User: The feature of this target that catches my eye is a pair of neighbouring arginines on a helix, a patch of positive charge beside greasier ground. What are the two chains?

Reply: The target is a MarR family transcriptional regulator from Catenulispora, possibly one domain of it. The binder is a small helical protein.

Target: MGVDQNPAAVGELFETVTVLMMRHVPAPDGLSLTAAATLSSLRRRGPQRITSLAVSQGVTQPSMTQLLRRLEDAGLVVRVADPTDGRVVLVELTAAGEETLRTRWNTRLAHLDKVLETLTAEERATLQRAAEQALPVAQKLVNSLAARY
Starting binder: SDEIFKRLGVPLDPELKRLFDFYRRRFERIYERLKREVGGDEKKQEALRIFRRVMLYAIVAAIYYGDDDFLYDILAKN

Predicted structure:
């Protein structure tokens, strides 16, 4: 972001990388999109109410309740009492749920590694340097967007 | 719209489309607010149009790969 102030080039790079990723690095199977996002939300933000999960995933509360029942039956989430109000039920990620997310991430990295095998060593080194420089900047941008409200 | 899914090579999945429309509508409210804040500076307006395009791709990717933090922030602004 602070190298050239050329937003068109940044946009082209991001679009090219996104097309590459989506065409050649598939999302792992075994979970619906809503299920994967729900597990990820629980990992990042901890236990949550069903209503909060429904809002964040853009589904009705009955739909989220049904999804969570399936995830609980699979051992990926559990229900716990809210420590501040024991009448409130929260949903929490289990160790198996955490491992499911880790396995999905590792599968995605293996696919990316396969794509990178088509490049020369010099080309891979170029991408690695670019990634090392870009990642802290991208993380700063993500954090800045989260902090704005 | 449906063209972004074709460009990305991702099959049109009703769940993906529903989630994309859900987050895109909220993001577009943020975009319109930013557009007003930038005003008549054409260089900044062009940068903002590129930002919008990048964000639409980011929304699809975040849904597809399950990156909740980014999507949640879009909701929090609306």
């Amino acid at each position: 972001m602070g190298v050239d102030q050329n937003p068109a080039a940044v946009g082209e790079l991001f679009e090219t990388v996104t097309v590459l990723m989506m065409r050649h690095v598939p999302a792992p199977d075994g979970l619906s999109l809503t299920a994967a996002a729900t597990l990820s939300s629980l990992r990042r933000r901890g236990p949550q109410r069903i209503t909060s999960l429904a809002v964040s995933q853009g589904v009705t509360q009955p739909s989220m309740t049904q999804l969570l029942r399936r995830l609980e039956d699979a051992g990926l989430v559990v229900r716990v009492a809210d420590p501040t109000d024991g009448r409130v039920v929260l949903v929490e990620l289990t160790a198996a749920g955490e491992e499911t997310l880790r396995t999905r991430w590792n599968t995605r990295l293996a696919h990316l590694d396969k794509v990178l095998e088509t490049l020369t060593a010099e080309e891979r080194a170029t991408l690695q340097r670019a990634a090392e420089q870009a990642l802290p900047v991208a993380q700063k941008l993500v954090n800045s967007l989260a902090a704005r409200y | 719209s449906d063209e972004i899914f074709k460009r990305l090579g991702v099959p049109l999945d009703p769940e993906l489309k529903r989630l994309f429309d859900f987050y895109r509508r909220r993001f577009e409210r943020i975009y319109e607010r930013l557009k007003r804040e930038v005003g008549g500076d054409e260089k900044k307006q062009e940068a903002l149009r590129i930002f919008r395009r990048v964000m639409l791709y980011a929304i699809v990717a975040a849904i597809y790969y399950g990156d909740d933090d980014f999507l949640y922030d879009i909701l929090a602004k609306n």

The arginines are the target's Arg44 and Arg45. No laboratory affinity measurements support what follows: structures and binding outcomes alike are computed predictions.

User: Start with a double mutant: Phe22 to Arg in the binder's helix 2 and Ala76 to Met in helix 4. True or false: compared with the running best, here the starting design, it changes binding to the target very little.

Reply: False; predicted binding improves, and both edits are carried forward. Phe22 packed on the target's Gly58. Arg22 keeps that packing, and its side chain adds hydrogen bonds to the backbone of the target's Val55 and Ser56. Residue 76 goes from grazing the target's Tyr149 to no steady contact. The new polar contacts probably help, though the two edits were not separated.

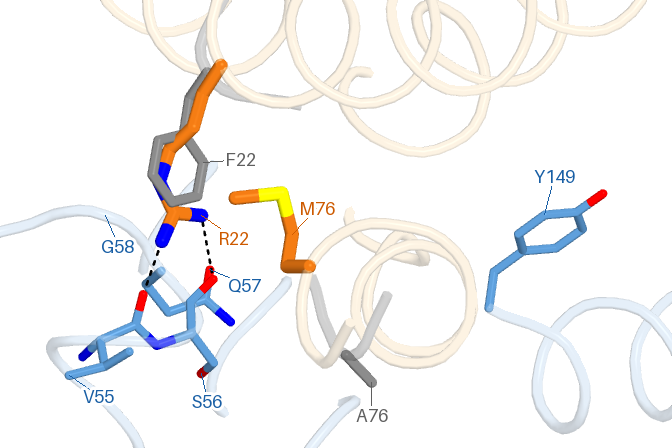
With the old side chains in gray, the new ones in orange and the target's residues in blue, this close-up shows Phe22 to Arg and Ala76 to Met near the target's Val55, Ser56, Gln57, Gly58 and Tyr149. Each close-up shows one of several predicted models, with close polar atoms joined by dashes; the text counts only contacts that most of the models share.

User: Next, Leu8 to Ala in helix 1 together with Tyr57 to Phe in helix 3. Would one anticipate this mutant to bind the target less well than the running best?

Reply: Yes, weaker binding is predicted, and the running best stands. Leu8 packed on the target's Thr18, Val19 and Met22; Ala8 reaches only Met22. Phe57 still packs on the target's Glu15 and Thr18 but loses the hydrogen bond Tyr57 made to Glu15. Lost apolar surface at position 8 is a plausible cause, but the pair cannot settle it.

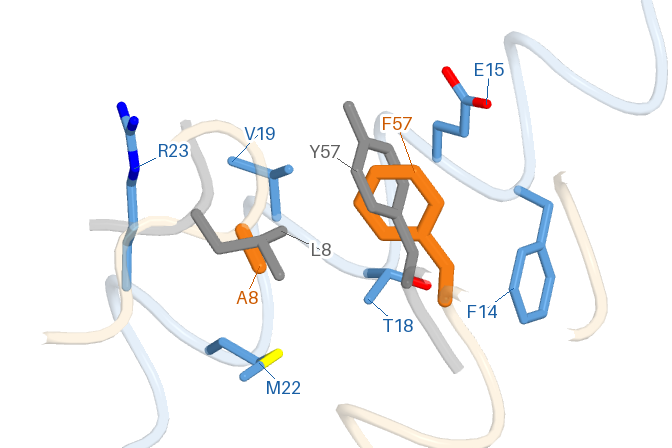
Close-up of Leu8 to Ala and Tyr57 to Phe, with the target's Phe14, Glu15, Thr18, Val19, Met22 and Arg23.

User: Now a single edit at the start of helix 4, Asp67 to Glu. Determine whether binding rises.

Reply: No, it is predicted to stay about flat, and Asp67 is kept. Asp67 forms a salt bridge with the target's Arg108. Glu67 keeps it and adds a hydrogen bond to the target's Ser40. Both side chains are acidic, which probably explains why they are interchangeable here.

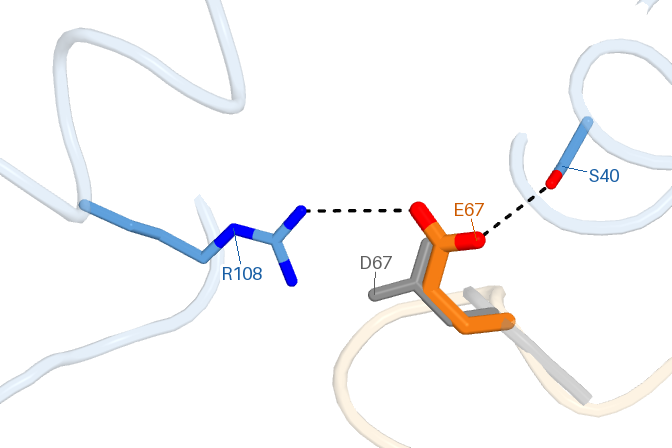
Close-up of Asp67 to Glu, with the target's Ser40 and Arg108.

User: Four edits at once: Phe51 to Ile, Ala61 to Val and Ile63 to Leu in helix 3, and Asn78 to Arg at the C-terminal end. Tell me plainly whether they help or harm the binder's binding.

Reply: They harm it, by prediction, so none is kept. Position 51 has no steady contact before or after, and position 63 only brushes the target's Leu33 either way. Val61 gains packing on the target's Met21, where Ala61 merely grazed Thr18 and Met22. Asn78 packed on the target's Tyr149, and Arg78 does not. Elsewhere, a backbone hydrogen bond from Arg7 to the target's Arg23 disappears, as does Tyr64's hydrogen bond to the backbone of Ala27. Those losses may outweigh the gain, but no single edit can be blamed.

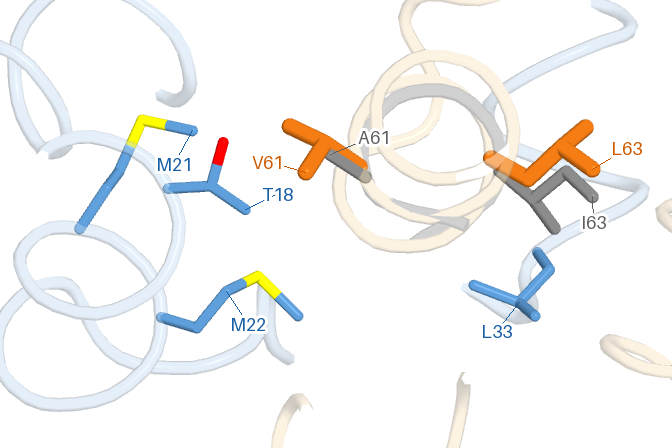
Close-up of Ala61 to Val and Ile63 to Leu, with the target's Thr18, Met21, Met22 and Leu33.

User: Take Tyr64 to Arg, near the end of helix 3. True or false: compared with the running best, it changes binding to the target very little.

Reply: True, as predicted, and Tyr64 stays. Tyr64 packs on the target's Met22, Pro26 and Ala27 and hydrogen-bonds to the backbone of Ala27. Arg64 packs only on Ala27 but hydrogen-bonds to the backbone of Met22. One polar contact replaces another, which may offset the lost packing.

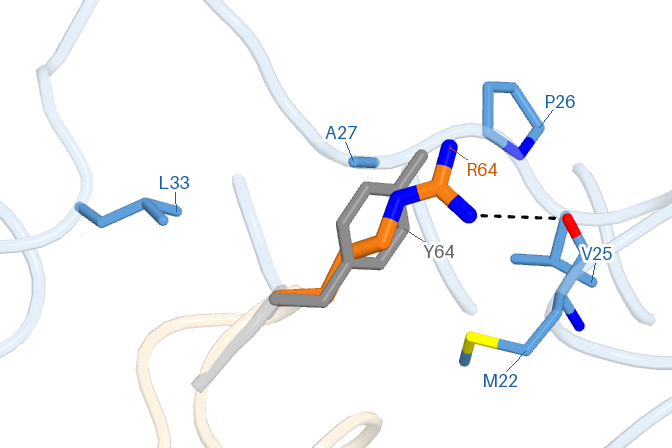
Close-up of Tyr64 to Arg, with the target's Met22, Val25, Pro26, Ala27 and Leu33.

User: And its neighbour, Tyr65 to Ser? Would one anticipate this mutant to bind the target less well than the running best?

Reply: Yes, weaker binding is predicted, and Tyr65 is retained. Its side chain hydrogen-bonds to the backbone of the target's Met21 and Val25 and packs on Met22, Ala27 and Arg108. Ser65 only grazes Arg104. Serine is probably too small to replace the aromatic ring's contacts, and this edit was tried alone.

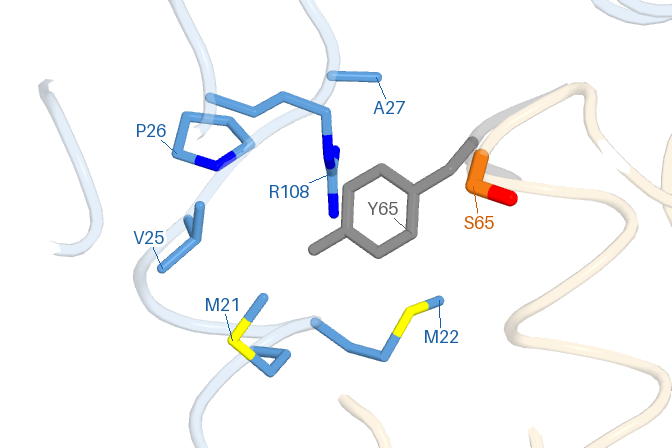
Close-up of Tyr65 to Ser, with the target's Met21, Met22, Val25, Pro26, Ala27 and Arg108.

User: Another set of four: Leu16 to Thr in helix 2, Ile63 to Leu in helix 3, and Asp73 to His and Lys77 to Tyr in helix 4. Determine whether binding rises.

Reply: No, it is predicted to fall, and by a wide margin; the running best is unchanged. In that design, Leu16 packs on the target's Leu33, Asp73 forms salt bridges with Arg44 and Arg45, and Ile63 and Lys77 make only marginal contact. The mutant's complex cannot be modelled reliably, so its new contacts are unknown. Losing an acid opposite two arginines could contribute, but the set does not isolate it.

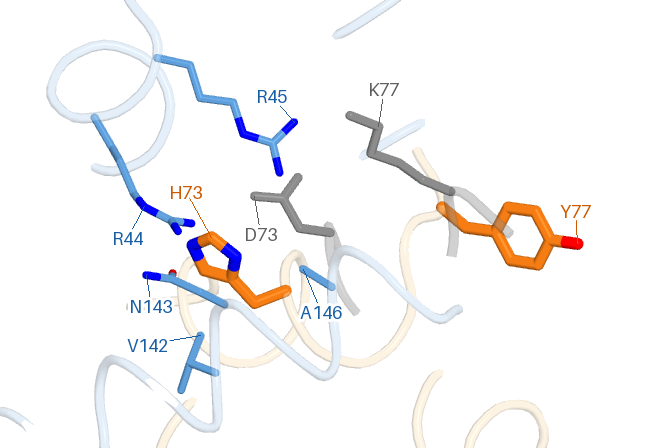
Close-up of Asp73 to His and Lys77 to Tyr, the variant laid onto the earlier design's pose, with the target's Arg44, Arg45, Val142, Asn143 and Ala146.

User: Consider Tyr57 to Ser in helix 3, Gly66 to Ile in the loop after it, and Asp68 to Leu and Asp73 to Gln in helix 4. Tell me plainly whether these edits help or harm the binder's binding.

Reply: They harm it, by prediction, and all four are dropped. Ser57 barely reaches the target's Glu15 and Thr18, where Tyr57 packed on both and hydrogen-bonded to Glu15. Ile66 loses a backbone hydrogen bond to the target's Ser40. Leu68 gains packing on Ala37 and Gln57, but Gln73 gives up the salt bridges to Arg44 and Arg45. The lost polar and charged contacts probably matter more than the new packing, though their shares are unknown.

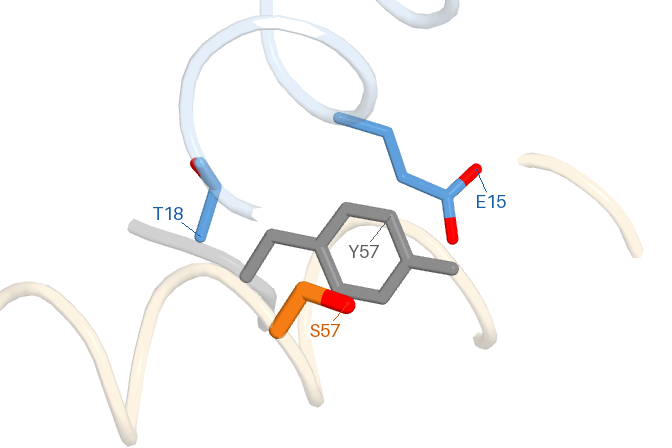
Close-up of Tyr57 to Ser, with the target's Glu15 and Thr18.

User: Now Leu19 to Ile and Phe27 to Leu in helix 2, with Tyr57 to Phe and Tyr64 to His in helix 3. True or false: compared with the running best, this mutant changes binding to the target very little.

Reply: False; predicted binding improves, and all four edits are carried forward. Ile19 lightly touches the target's Leu33 and Thr34, where Leu19 touched Thr34 and Gln57. Position 27 has no steady contact either way. Phe57 keeps its packing on Glu15 and Thr18 without the hydrogen bond, and His64 still packs on Met22 and Ala27. Elsewhere, binder Arg7 gains a salt bridge with the target's Glu15 and packing on Val19. That added charge pairing may help, but no one edit earns the credit. Tyr57 to Phe, part of an earlier losing pair, is evidently tolerable in this company.

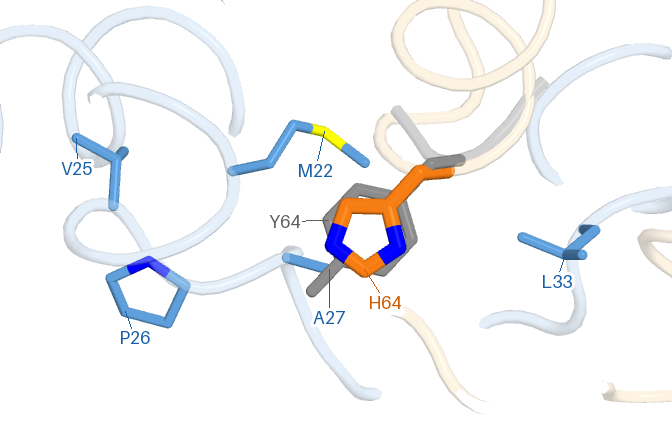
Close-up of Tyr64 to His, with the target's Met22, Val25, Pro26, Ala27 and Leu33.

User: Try Glu15 to Ser in helix 2, Lys43 to His and Ile63 to Met in helix 3, and Gly66 to Trp in the loop. Would one anticipate this mutant to bind the target less well than the running best?

Reply: Yes, much weaker binding is predicted, and the running best stands. Its Glu15 side chain hydrogen-bonds to the target's Thr34 and to the backbone of Leu33 and Thr34, and it packs on Leu33. Lys43 has no steady contact; Ile63 and Gly66 sit only at the fringe. The mutant's placement is too uncertain to read contacts from. Serine's shorter, uncharged side chain may fail to replace Glu15, but the bulky Trp66 could equally be at fault.

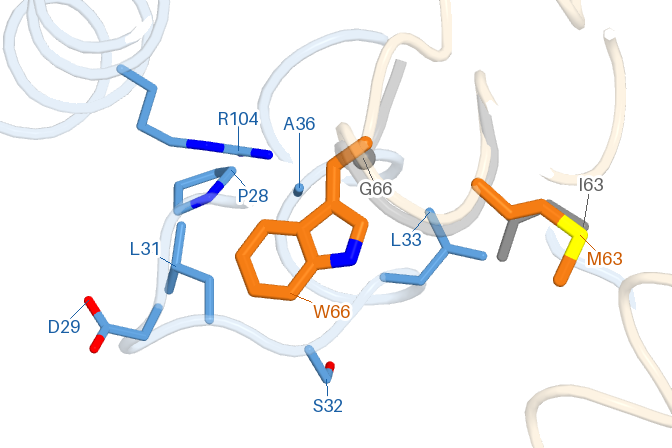
Close-up of Gly66 to Trp and Ile63 to Met, with the target's Pro28, Asp29, Leu31, Ser32, Leu33, Ala36 and Arg104.

User: Next come Arg18 to Ser and Ile19 to Tyr in helix 2, plus Asp69 to Arg and Phe70 to Leu in helix 4. Determine whether binding rises.

Reply: No, it is predicted to fall sharply, and none of the edits is kept. In the running best, Asp69 forms salt bridges with the target's Arg44 and Arg45 and hydrogen-bonds to Ser41, while Arg18 hydrogen-bonds to the backbone of Gly58. Ile19 and Phe70 touch the target only lightly. No trustworthy model of the mutant complex emerges. Arg69 would put positive charge opposite positive charge, a likely contributor, though three other edits came with it.

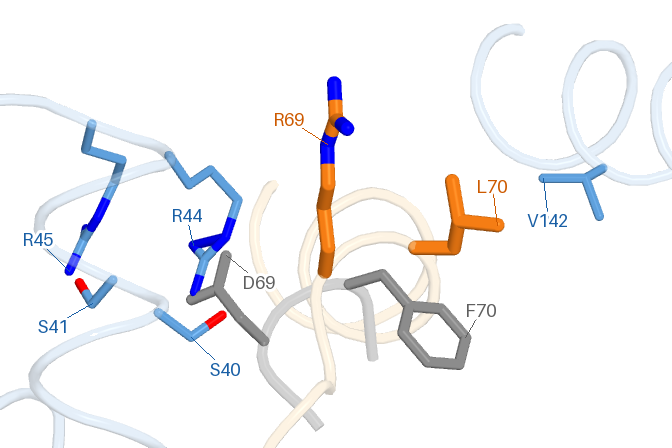
Close-up of Asp69 to Arg and Phe70 to Leu, with the target's Ser40, Ser41, Arg44, Arg45 and Val142.

User: Back to position 67, this time Asp67 to Gly alone. Tell me plainly whether the edit helps or harms the binder's binding.

Reply: It harms it, by prediction, so Asp67 remains. The salt bridge to the target's Arg108 goes, and Gly67 merely skims Ser40. Asp69 also loses its hydrogen bond to Ser41. Glutamate kept the charge here and held binding level; glycine has no side chain to carry one, which probably accounts for the difference.

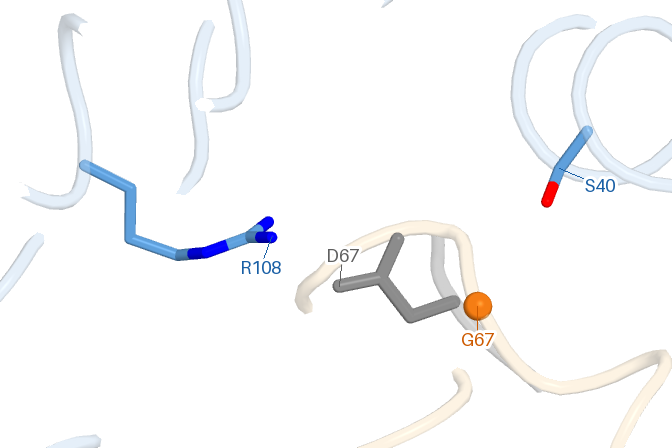
Close-up of Asp67 to Gly, with the target's Ser40 and Arg108.

User: One residue along, Asp68 to His. True or false: compared with the running best, it changes binding to the target very little.

Reply: False; predicted binding improves, and His68 is carried forward. Asp68 only grazed the target's Ala37, while His68 packs on it. The larger aromatic ring may account for part of the gain. Still, Leu68 also packed on Ala37 within a losing set, so this contact alone is no guarantee.

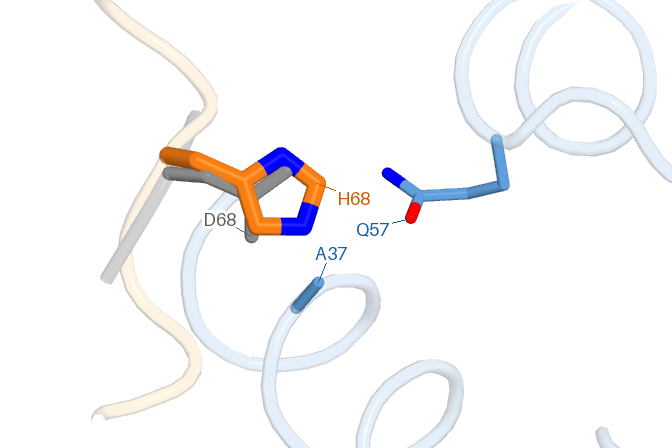
Close-up of Asp68 to His, with the target's Ala37 and Gln57.

User: What about Leu16 to Phe in helix 2? Would one anticipate this mutant to bind the target less well than the running best?

Reply: No, comparable binding is predicted, and Leu16 stays. Both side chains pack on the target's Leu33. Small contacts come and go elsewhere without a clear balance. Both residues are apolar, which probably suits them equally to a leucine neighbour.

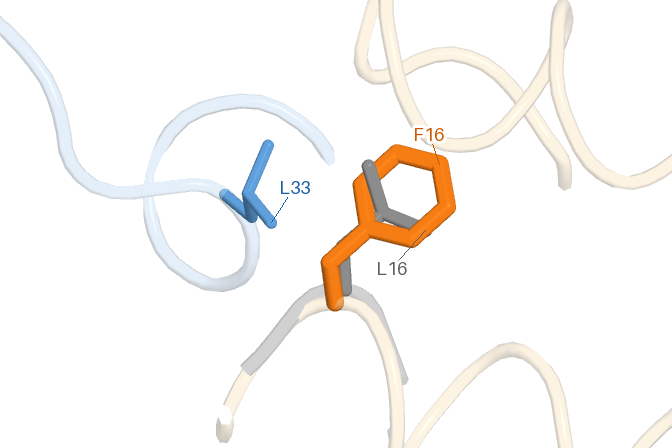
Close-up of Leu16 to Phe, with the target's Leu33.

User: And Val10 to Pro, in the loop between helices 1 and 2? Determine whether binding rises.

Reply: No, it is predicted to stay about flat, and Val10 is kept. Val10 packs on the target's Met22; Pro10 has no steady contact. Meanwhile Arg7 gains a salt bridge with the target's Glu12, and Asp67 gains one with Arg44. These may make up for the lost packing.

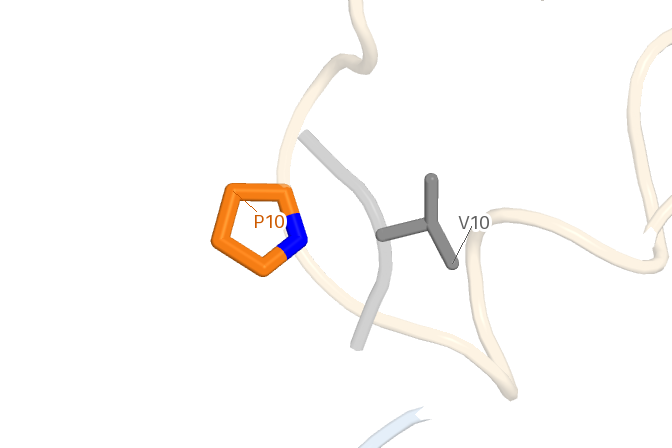
Close-up of Val10 to Pro, the old binder laid onto the new pose, with no target residue close enough to be drawn.

User: Return to position 15 with a single edit, Glu15 to Ile. Tell me plainly whether it helps or harms the binder's binding.

Reply: It harms it, by prediction, and Glu15 is retained. Ile15 only brushes the target's Leu33 and Thr34, and all of Glu15's hydrogen bonds there vanish. An apolar side chain cannot make them, the likeliest reason for the drop.

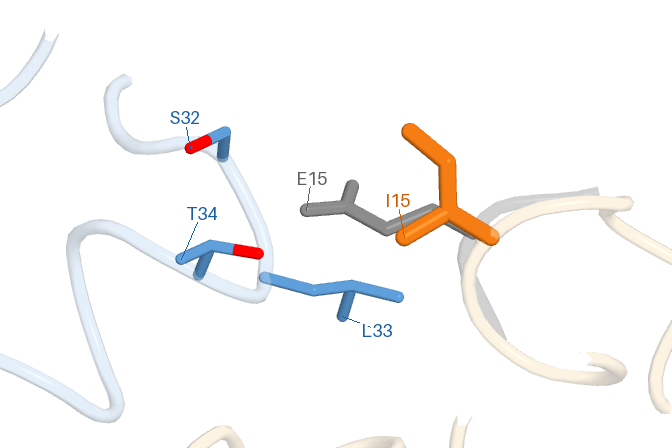
Close-up of Glu15 to Ile, with the target's Ser32, Leu33 and Thr34.

User: Now Phe70 to Ala in helix 4. True or false: compared with the running best, it changes binding to the target very little.

Reply: False; predicted binding improves, and Ala70 is carried forward. The local contacts do not explain it: Phe70 packed on the target's Val142, whereas Ala70 barely meets Arg44. Elsewhere, Ile19 now packs on Leu33, Tyr65 packs on Met21 and Asp67 pairs with Arg108, but Asp69 loses its hydrogen bond to Ser41. Perhaps the smaller side chain lets the rest of the interface settle better.

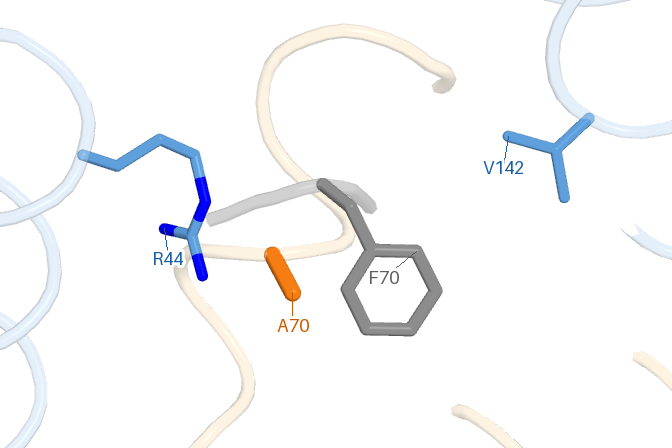
Close-up of Phe70 to Ala, with the target's Arg44 and Val142.

User: Consider Arg33 to Asp, towards the end of helix 2. Would one anticipate this mutant to bind the target less well than the running best?

Reply: No, comparable binding is predicted, and Arg33 stays. Arg33 barely touches the target's Tyr149, and Asp33 has no steady contact. With so little at stake, even a reversed charge probably matters little here.

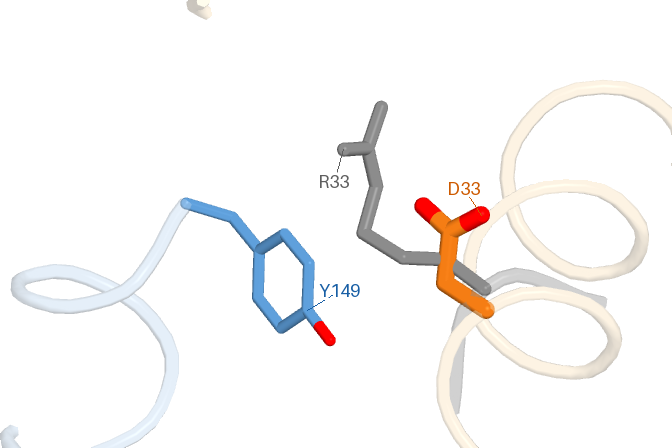
Close-up of Arg33 to Asp, with the target's Tyr149.

User: Which design comes out best overall, and what does it carry?

Reply: The mutant that gained Ala70 is the overall best, with predicted binding far better than the starting design's. It carries Arg22, Met76, Ile19, Leu27, Phe57, His64, His68 and Ala70.

Final binder: SDEIFKRLGVPLDPELKRIFDRYRRRLERIYERLKREVGGDEKKQEALRIFRRVMLFAIVAAIHYGDHDALYDILMKN

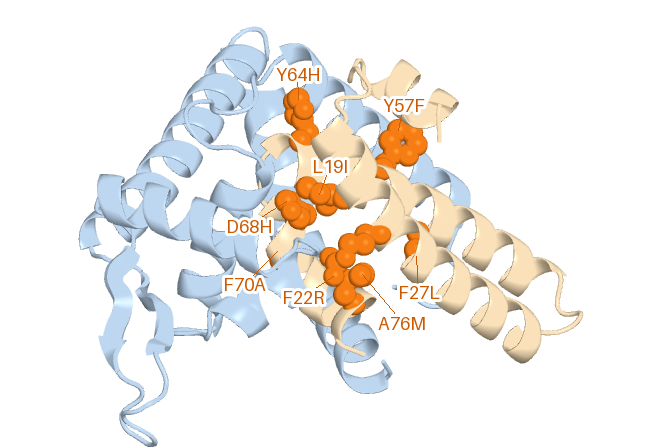
The whole final complex, with the target in pale blue, the binder in pale orange and the side chains that differ from the start as orange spheres.

User: So what does this target want from a binder?

Reply: The predictions favor acids facing the target's arginines. At position 67, Asp or Glu serves for Arg108, and Gly does not. Asp69 and Asp73 face Arg44 and Arg45; replacing either appeared only in losing sets, so keeping them is sensible rather than proven. Position 68 is different: there, His is favored over Asp.

Glu15 is favored for its hydrogen bonds around Leu33 and Thr34: Ile alone weakens predicted binding, and Ser sat in a set that fared far worse. Tyr65 should stay large and aromatic, able both to pack and to hydrogen-bond beside Met21, Met22 and Val25; Ser falls short.

Apolar side chains suit positions 8 and 16, against Met22 and Leu33. Leu or Phe works at 16, while the evidence for Leu8 comes from a paired edit. Position 57 accepts Phe, and position 64 tolerates Tyr or Arg and accepts His in a winning set. Arg22 looks useful for reaching the backbone of Val55 and Ser56, though it arrived with Met76. Ala is favored over Phe at 70, for reasons the contacts leave open.

What to avoid is positive charge facing Arg44 and Arg45, and small or apolar replacements where a side chain makes several polar contacts. Bulk at Gly66 is also a risk, since Ile and Trp there both came in losing sets. Positions 10 and 33 matter little by these predictions, so effort is better spent elsewhere.